Client: The site on my target, Exosporium protein C from Bacillaceae, has a leucine flanked by two more in one loop, with an acidic loop nearby. My binder is a nanobody.

Target: MAKQIFGFGSSVPTSASESLNRTIPMTPQSIKLAAFGLFVPNQSNNVLLNATVGVKATALTPTALFTIFRNSAVIFTTRITLDEDVGDFQTISFQAIETNAPGGYHSYSVRVELDSSLLLDQAEVIGPITFSGYSIG

Starting nanobody: QVQLVESGGGLVQAGGSLRLSCTASGRTFSIHSRAWFRQAPGKEREFLATVRMKRGKTYYMDSVKGRFTISRDKGKNTVYLQMDSLKPEDTAVYYCTAITLEGGKKYYWGQGTQVTVSS

Modelled complex:
């Protein structure tokens, strides 16, 4: 049986590396990177989400936490530890799958923050930022 | 683990110099960077300087830049803090750290060494 795509949503604030210099705040503050709306039919409860975010450590070895929300609910988290000496920019790509999404129209968003640190770790979002999702059944 | 032992603290006159040492043992090959902190009475612990073990890159807080120098001797698993032009406000317990990234960021601490700067 072939699967079907019942909906698609996307947000692409920027497609280019080094197109931004947005400071990533330290927890508990965060910044919203992208968001889109997606309709999930009652008969389709699988949502596939994809994100690609360019980041750069600007001091020491910050750890960035990325969080995906459906509306106000956390549905996915991932971490990357950056190192100022490894390179001028790094790109993280991640996929999230929600297998029991409720039916209806939802706002999916992705946010980023830094873990707290004893040293003065610093990082920026430098682009790209792409965020998309599919309702699949 | 990683174990760290500091030495070289003591009493010194204002304007004088001291060199602190910190020797690492245990799983020293996993150490990404070493750092120095200090804690004065009634104050929070303050980061001072760090050095990368692989490439030797250093970072200093403005409060000590130009007066303190962090360095390493890879052969002895030892890092140093050379403290020059000491002031009474530098009086504190000095701590060295080792930072590892493998398996998550983790800090290892020495026991501390007292530095007292008299006028």
């Amino acid at each position: 049986m072939a699967k079907q795509i019942f909906g698609f949503g996307s947000s692409v604030p920027t497609s280019a590396s080094e197109s931004l210099n947005r400071t990533i705040p330290m927890t508990p503050q965060s910044i919203k990177l992208a968001a889109f709306g997606l309709f999930v039919p009652n008969q389709s409860n699988n949502v596939l989400l994809n994100a690609t975010v360019g980041v750069k450590a600007t001091a020491l070895t910050p750890t960035a936490l990325f969080t995906i929300f459906r509306n106000s609910a956390v549905i996915f988290t991932t971490r990357i530890t950056l190192d100022e000496d490894v390179g001028d920019f790094q790109t993280i790509s991640f996929q999230a799958i929600e297998t029991n999404a409720p039916g209806g129209y939802h706002s999916y968003s992705v946010r980023v923050e830094l873990d707290s640190s004893l040293l003065l770790d610093q990082a920026e979002v430098i682009g790209p930022i792409t965020f998309s999702g599919y309702s699949i059944g | 683990q990683v174990q760290l032992v500091e030495s070289g603290g003591g009493l010194v006159q204002a304007g004088g110099s001291l060199r602190l040492s910190c020797t690492a043992s245990g799983r020293t090959f996993s150490i990404h960077s070493r750092a120095w902190f200090r804690q004065a009475p009634g104050k929070e612990r303050e980061f001072l300087a760090t050095v990368r073990m692989k490439r030797g890159k250093t970072y200093y807080m403005d409060s000590v830049k130009g007066r303190f120098t962090i360095s390493r001797d890879k052969g002895k698993n030892t890092v140093y803090l050379q403290m020059d032009s000491l002031k009474p406000e530098d009086t504190a317990v000095y701590y060295c750290t080792a930072i590892t990234l493998e398996g998550g960021k983790k800090y290892y601490w020495g026991q501390g060494t007292q530095v007292t700067v008299s006028s």

Consultant: The binding effects I describe, like the structures behind them, are predicted rather than measured. Numbering runs sequentially along each chain, not by an antibody scheme. That middle leucine is the target's Leu119, and it lies against the binder's framework, CDR2 and CDR3. Each step edits the parent, meaning the best design so far.

Client: The binder's Lys105, in CDR3, hydrogen-bonds to the backbone and side chain of target Thr61 and forms a salt bridge with Asp121. Imagine threonine in place of Lys105. How does affinity compare?

Consultant: Predicted affinity is far lower, so the parent stays. No reliable bound arrangement emerges. Threonine is short and uncharged, and probably cannot span those partners.

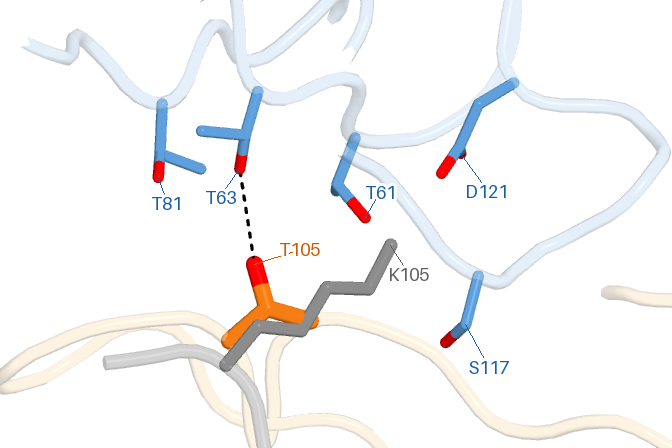
Threonine (orange) in place of binder Lys105 (gray), with target residues including Thr61 and Asp121 in blue. In every panel, a dashed line is a polar contact in that particular model; the text follows the consensus of the predictions, so the two can differ.

Client: In CDR2, Arg52 forms salt bridges with target Asp83 and Asp85 and rests against the latter. What happens with threonine in place of Arg52?

Consultant: Predicted affinity rises, and this becomes the parent. Thr52 gives up the salt bridges but hydrogen-bonds to Asp85 and still rests against it. Binder His32 gains packing with target Thr61 and Asp83, as does binder Phe47 with target Leu120. The smaller residue may let the surfaces settle closer.

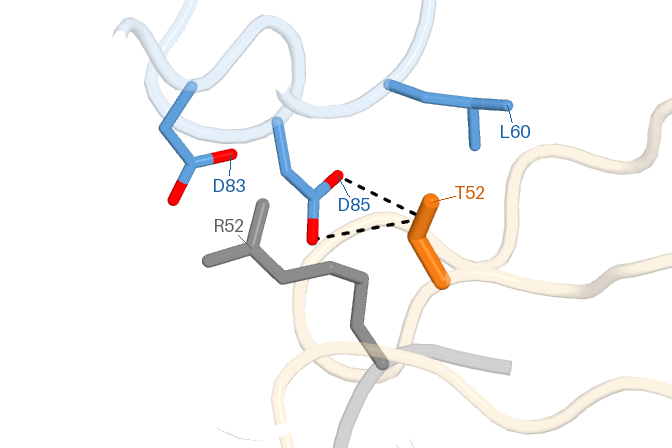
Threonine in place of binder Arg52, with target Leu60, Asp83 and Asp85.

Client: Binder Arg55 leans on target Asp85, hydrogen-bonds to it through its own backbone, and bonds to the backbones of Asp85 and Val86. What does lysine in place of Arg55 do?

Consultant: Modelled binding holds steady, and the edit is not kept. Lysine retains the Asp85 contacts but loses the bond to Val86, which suggests that bond contributes little.

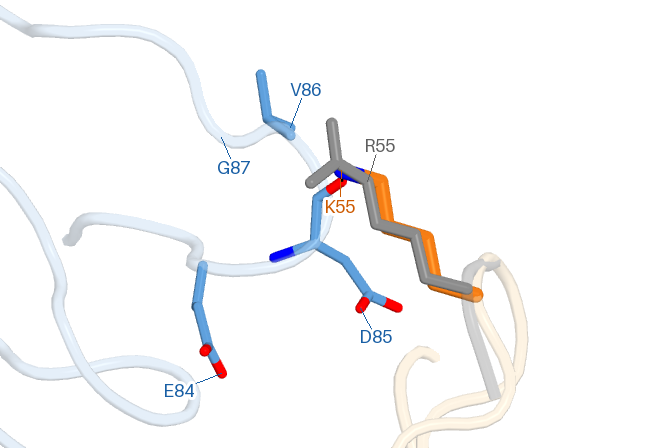
Lysine in place of binder Arg55, with target Glu84, Asp85, Val86 and Gly87.

Client: Tyr107, in CDR3, lies against target Leu118 and Leu119. Does leucine in place of Tyr107 tend to improve or spoil binding?

Consultant: It is predicted to spoil it, so tyrosine stays. Leucine reaches only Leu118. Elsewhere, binder His32 loses its packing with target Asp83, and the backbone of binder Arg55 loses its bond to target Asp85. The broad ring probably covers the leucines better.

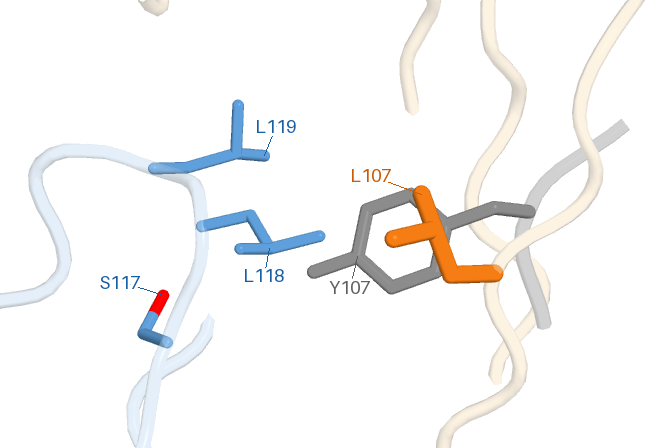
Leucine in place of binder Tyr107, with target Ser117, Leu118 and Leu119.

Client: In the parent, Thr50 of CDR2 touches target Leu60 and Leu119. How would a version with leucine in place of Thr50 compare?

Consultant: Its computed affinity is comparable, and the parent stands. Leucine touches the same partners, and binder Tyr107 gains a hydrogen bond to target Ser117. Extra bulk may offset any benefit of a more hydrophobic side chain.

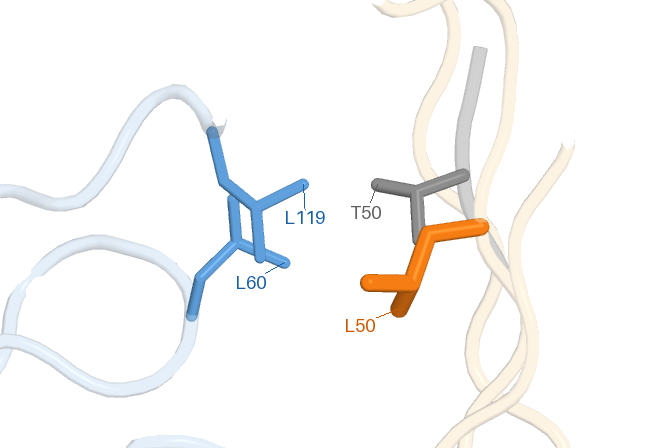
Leucine in place of binder Thr50, with target Leu60 and Leu119.

Client: Binder Lys54 uses its backbone to hydrogen-bond to target Asp85. What happens to affinity with arginine in place of Lys54?

Consultant: It is expected to hold steady, so lysine remains. Arginine keeps that bond, adds bonds to the backbones of target Asp85 and Val86, and leans on Val86. The added contacts bring no evident gain, perhaps because ordering a flexible side chain has a cost.

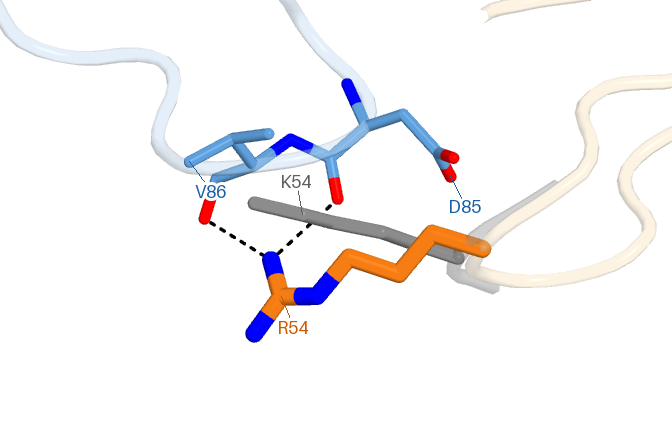
Arginine in place of binder Lys54, with target Asp85 and Val86.

Client: Leu101, in CDR3, sits against target Thr61. What does proline in place of Leu101 do to binding?

Consultant: It greatly weakens predicted binding and is dropped. The binder cannot be placed on the target with confidence. Proline removes leucine's projecting side chain and constrains the backbone, and either could be responsible.

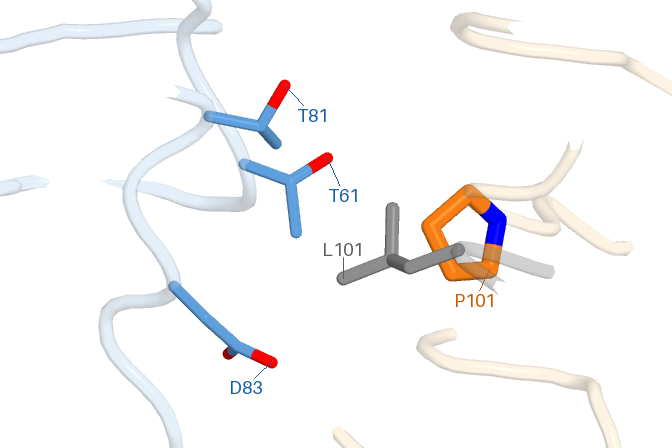
Proline in place of binder Leu101, with target Thr61, Thr81 and Asp83.

Client: Binder Lys105 links target Thr61 and Asp121. Does arginine in place of Lys105 help or hurt?

Consultant: The prediction is that it hurts, so lysine stays. Arginine keeps the hydrogen bonds and salt bridge and adds packing against Thr61, so the contacts do not explain the loss. Its wider charged group may fit less comfortably.

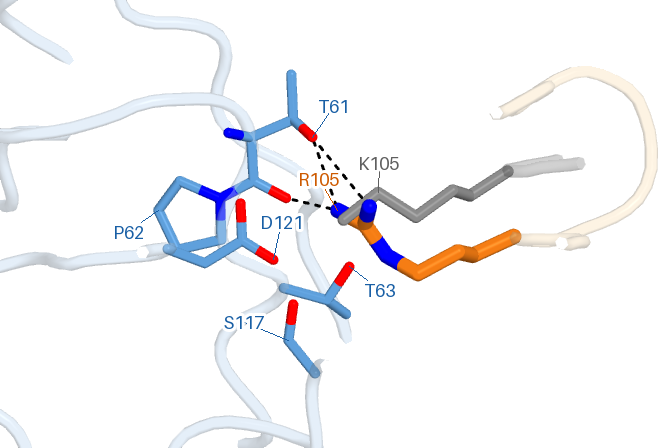
Arginine in place of binder Lys105, with target Thr61, Pro62 and Asp121.

Client: Glu102, in CDR3, has no lasting contact with the target. Suppose the only difference is glycine in place of Glu102. How does that compare?

Consultant: Predicted affinity is roughly unchanged, and the edit is not carried forward. Glycine makes no consistent contact either, so this side chain seems to matter little to the interface.

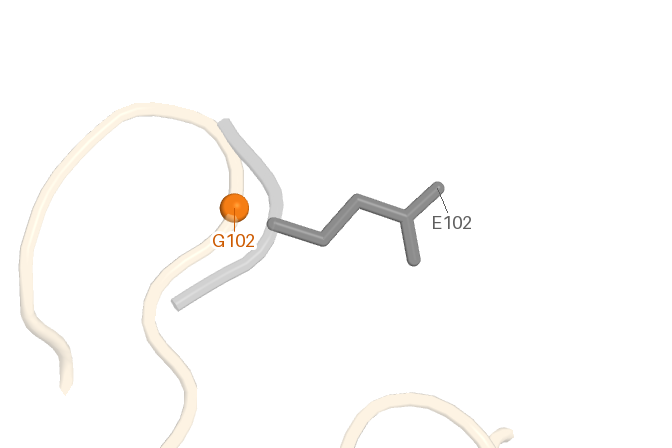
Glycine in place of binder Glu102, with no target residue near enough to draw.

Client: What happens with tryptophan in place of Tyr107, the binder residue covering target Leu118 and Leu119?

Consultant: Computed affinity falls sharply, and the parent is retained. Tryptophan touches Leu118 and hydrogen-bonds to target Ser117, but loses Leu119, as do binder Phe47 and Ile99. The larger ring may disturb the whole cluster around that leucine.

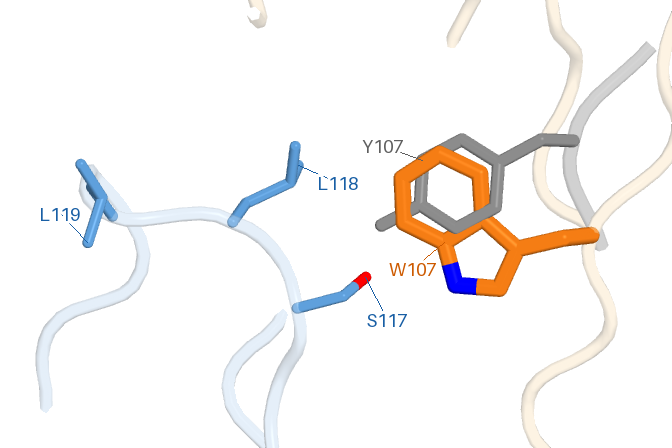
Tryptophan in place of binder Tyr107, with target Ser117, Leu118 and Leu119.

Client: What does tyrosine in place of Lys105 do, given that binder lysine's bonds to target Thr61 and Asp121?

Consultant: It severely weakens modelled binding and is set aside. There is no trustworthy complex to inspect. Tyrosine has length and a hydroxyl, but a rigid, neutral ring is probably a poor substitute for a flexible chain with a positive tip.

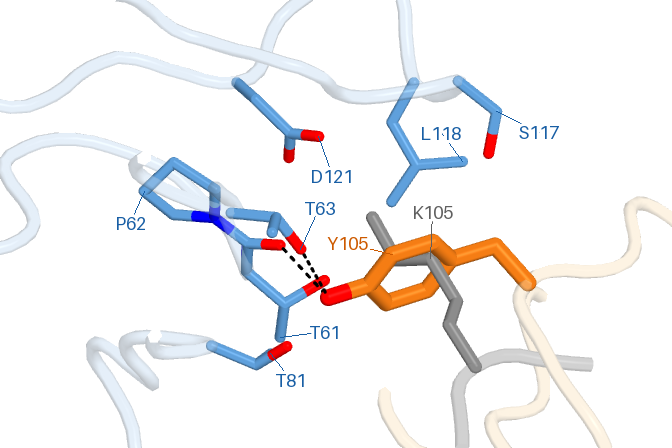
Tyrosine in place of binder Lys105, with target Thr61, Ser117 and Asp121.

Client: Binder Thr50 meets target Leu60 and Leu119. Does valine in place of Thr50 improve or spoil binding?

Consultant: It is predicted to improve it, giving a new parent that also carries Thr52. Valine touches Leu60 but no longer Leu119, so added contacts are not the explanation. It keeps threonine's size while swapping a hydroxyl for a methyl, which plausibly suits this nonpolar spot without leucine's bulk.

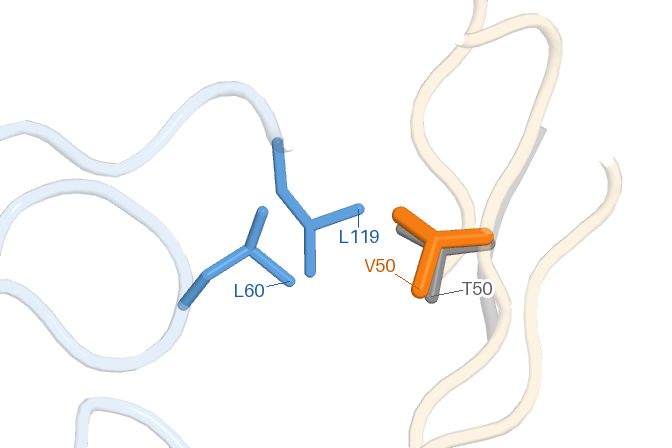
Valine in place of binder Thr50, with target Leu60 and Leu119.

Client: His32, in CDR1, rests against target Thr61 and Asp83 and hydrogen-bonds to Asp83. Imagine asparagine in place of His32. Where does affinity stand?

Consultant: It is predicted to be higher, and the edit joins Val50 and Thr52 in the parent. Asparagine keeps the hydrogen bond and sheds the packing. A compact amide may serve the aspartate with less crowding, though the contacts alone do not show why.

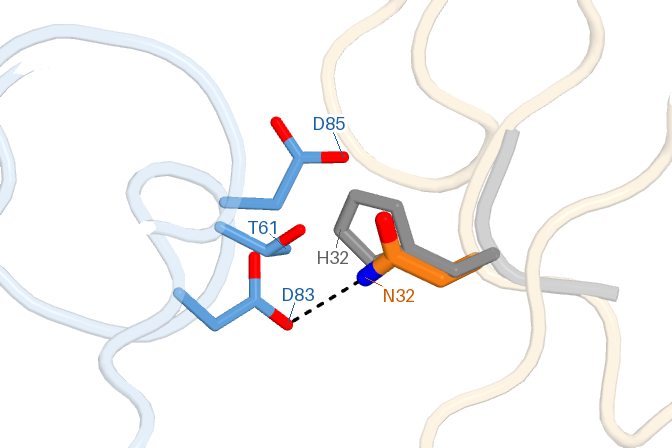
Asparagine in place of binder His32, with target Thr61, Asp83 and Asp85.

Client: In this parent, Tyr107 still covers target Leu118 and Leu119. What happens with arginine in place of Tyr107?

Consultant: Predicted affinity drops steeply, so tyrosine is kept. Arginine touches only Leu118. Binder Phe47 and Ile99 lose target Leu119, and binder Trp109 loses target Leu118. A flexible, charged side chain likely cannot support this hydrophobic cluster as tyrosine's ring does.

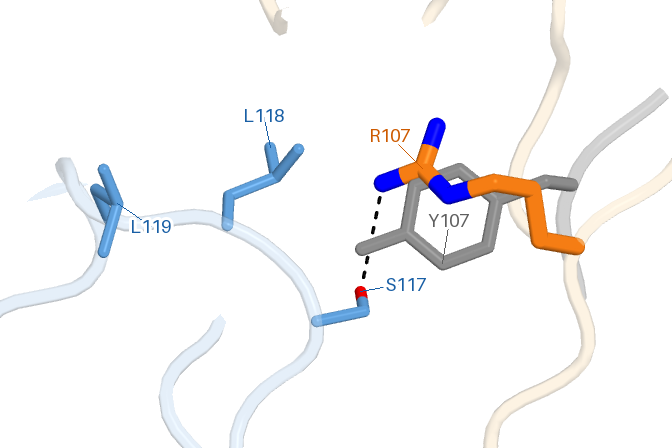
Arginine in place of binder Tyr107, with target Ser117, Leu118 and Leu119.

Client: Binder Leu101 now lies against both Thr61 and Asp83 of the target. What does histidine in place of Leu101 do?

Consultant: Computed binding is much weaker, and leucine stays. Histidine still touches Thr61 and adds a hydrogen bond to it, but loses Asp83. Taken with proline, this suggests that leucine's nonpolar shape matters here.

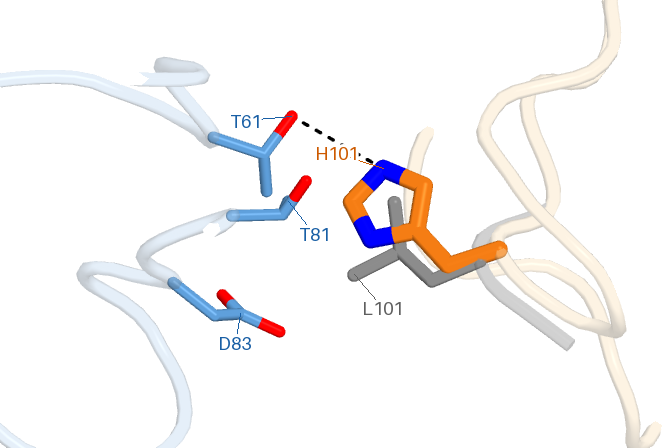
Histidine in place of binder Leu101, with target Thr61, Thr81 and Asp83.

Client: Binder Lys105 still bonds to target Thr61 and Asp121. Does leucine in place of Lys105 tend to improve or spoil binding?

Consultant: It is expected to spoil it badly, leaving the parent unchanged. No dependable binding geometry appears. Leucine can mimic part of lysine's hydrocarbon stem, so the missing charged, hydrogen-bonding tip is the likely cause.

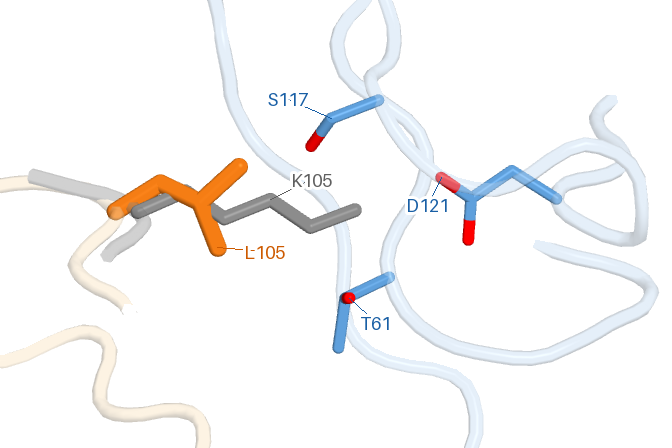
Leucine in place of binder Lys105, with target Thr61, Ser117 and Asp121.

Client: Which design is best overall?

Consultant: The one with asparagine in place of His32, valine in place of Thr50 and threonine in place of Arg52. It is predicted to bind far better than the starting nanobody, with moderate confidence in the modelled interface.

Final nanobody: QVQLVESGGGLVQAGGSLRLSCTASGRTFSINSRAWFRQAPGKEREFLAVVTMKRGKTYYMDSVKGRFTISRDKGKNTVYLQMDSLKPEDTAVYYCTAITLEGGKKYYWGQGTQVTVSS

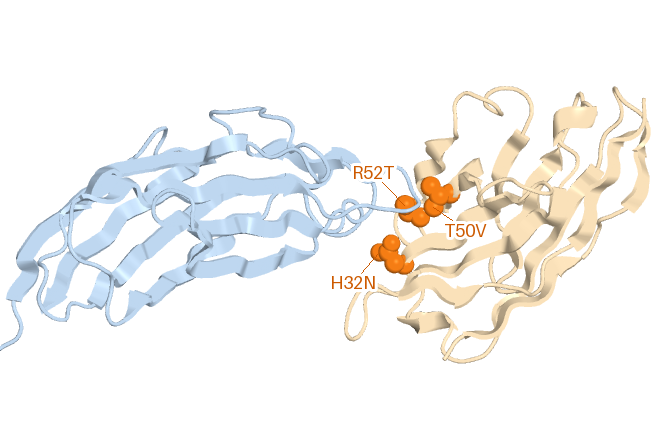
The final complex, with the target pale blue, the binder pale orange and the side chains that differ from the start as orange spheres.

Client: So what does this target want from a binder?

Consultant: The predictions favor a hydrophobic cradle for target Leu118, Leu119 and Leu120, built from binder Phe37, Phe47, Met61, Ile99, Tyr107 and Trp109. Of these, only position 107 is varied, and tyrosine beats smaller, larger and charged alternatives. They also favor binder Lys105 linking target Thr61 and Asp121, where even arginine falls short, and binder Leu101 against target Thr61 and Asp83.

Facing target Asp83 and Asp85, they favor compact, neutral hydrogen bonders at binder positions 32 and 52, while binder Lys57 and Tyr59 engage target Glu84. Beside target Leu60, a small nonpolar residue does best at binder position 50. Swapping lysine and arginine at binder positions 54 and 55, or removing the side chain at 102, changes little. The predictions argue against replacing the binder's Leu101, Lys105 or Tyr107, and against trading their packing for an extra hydrogen bond.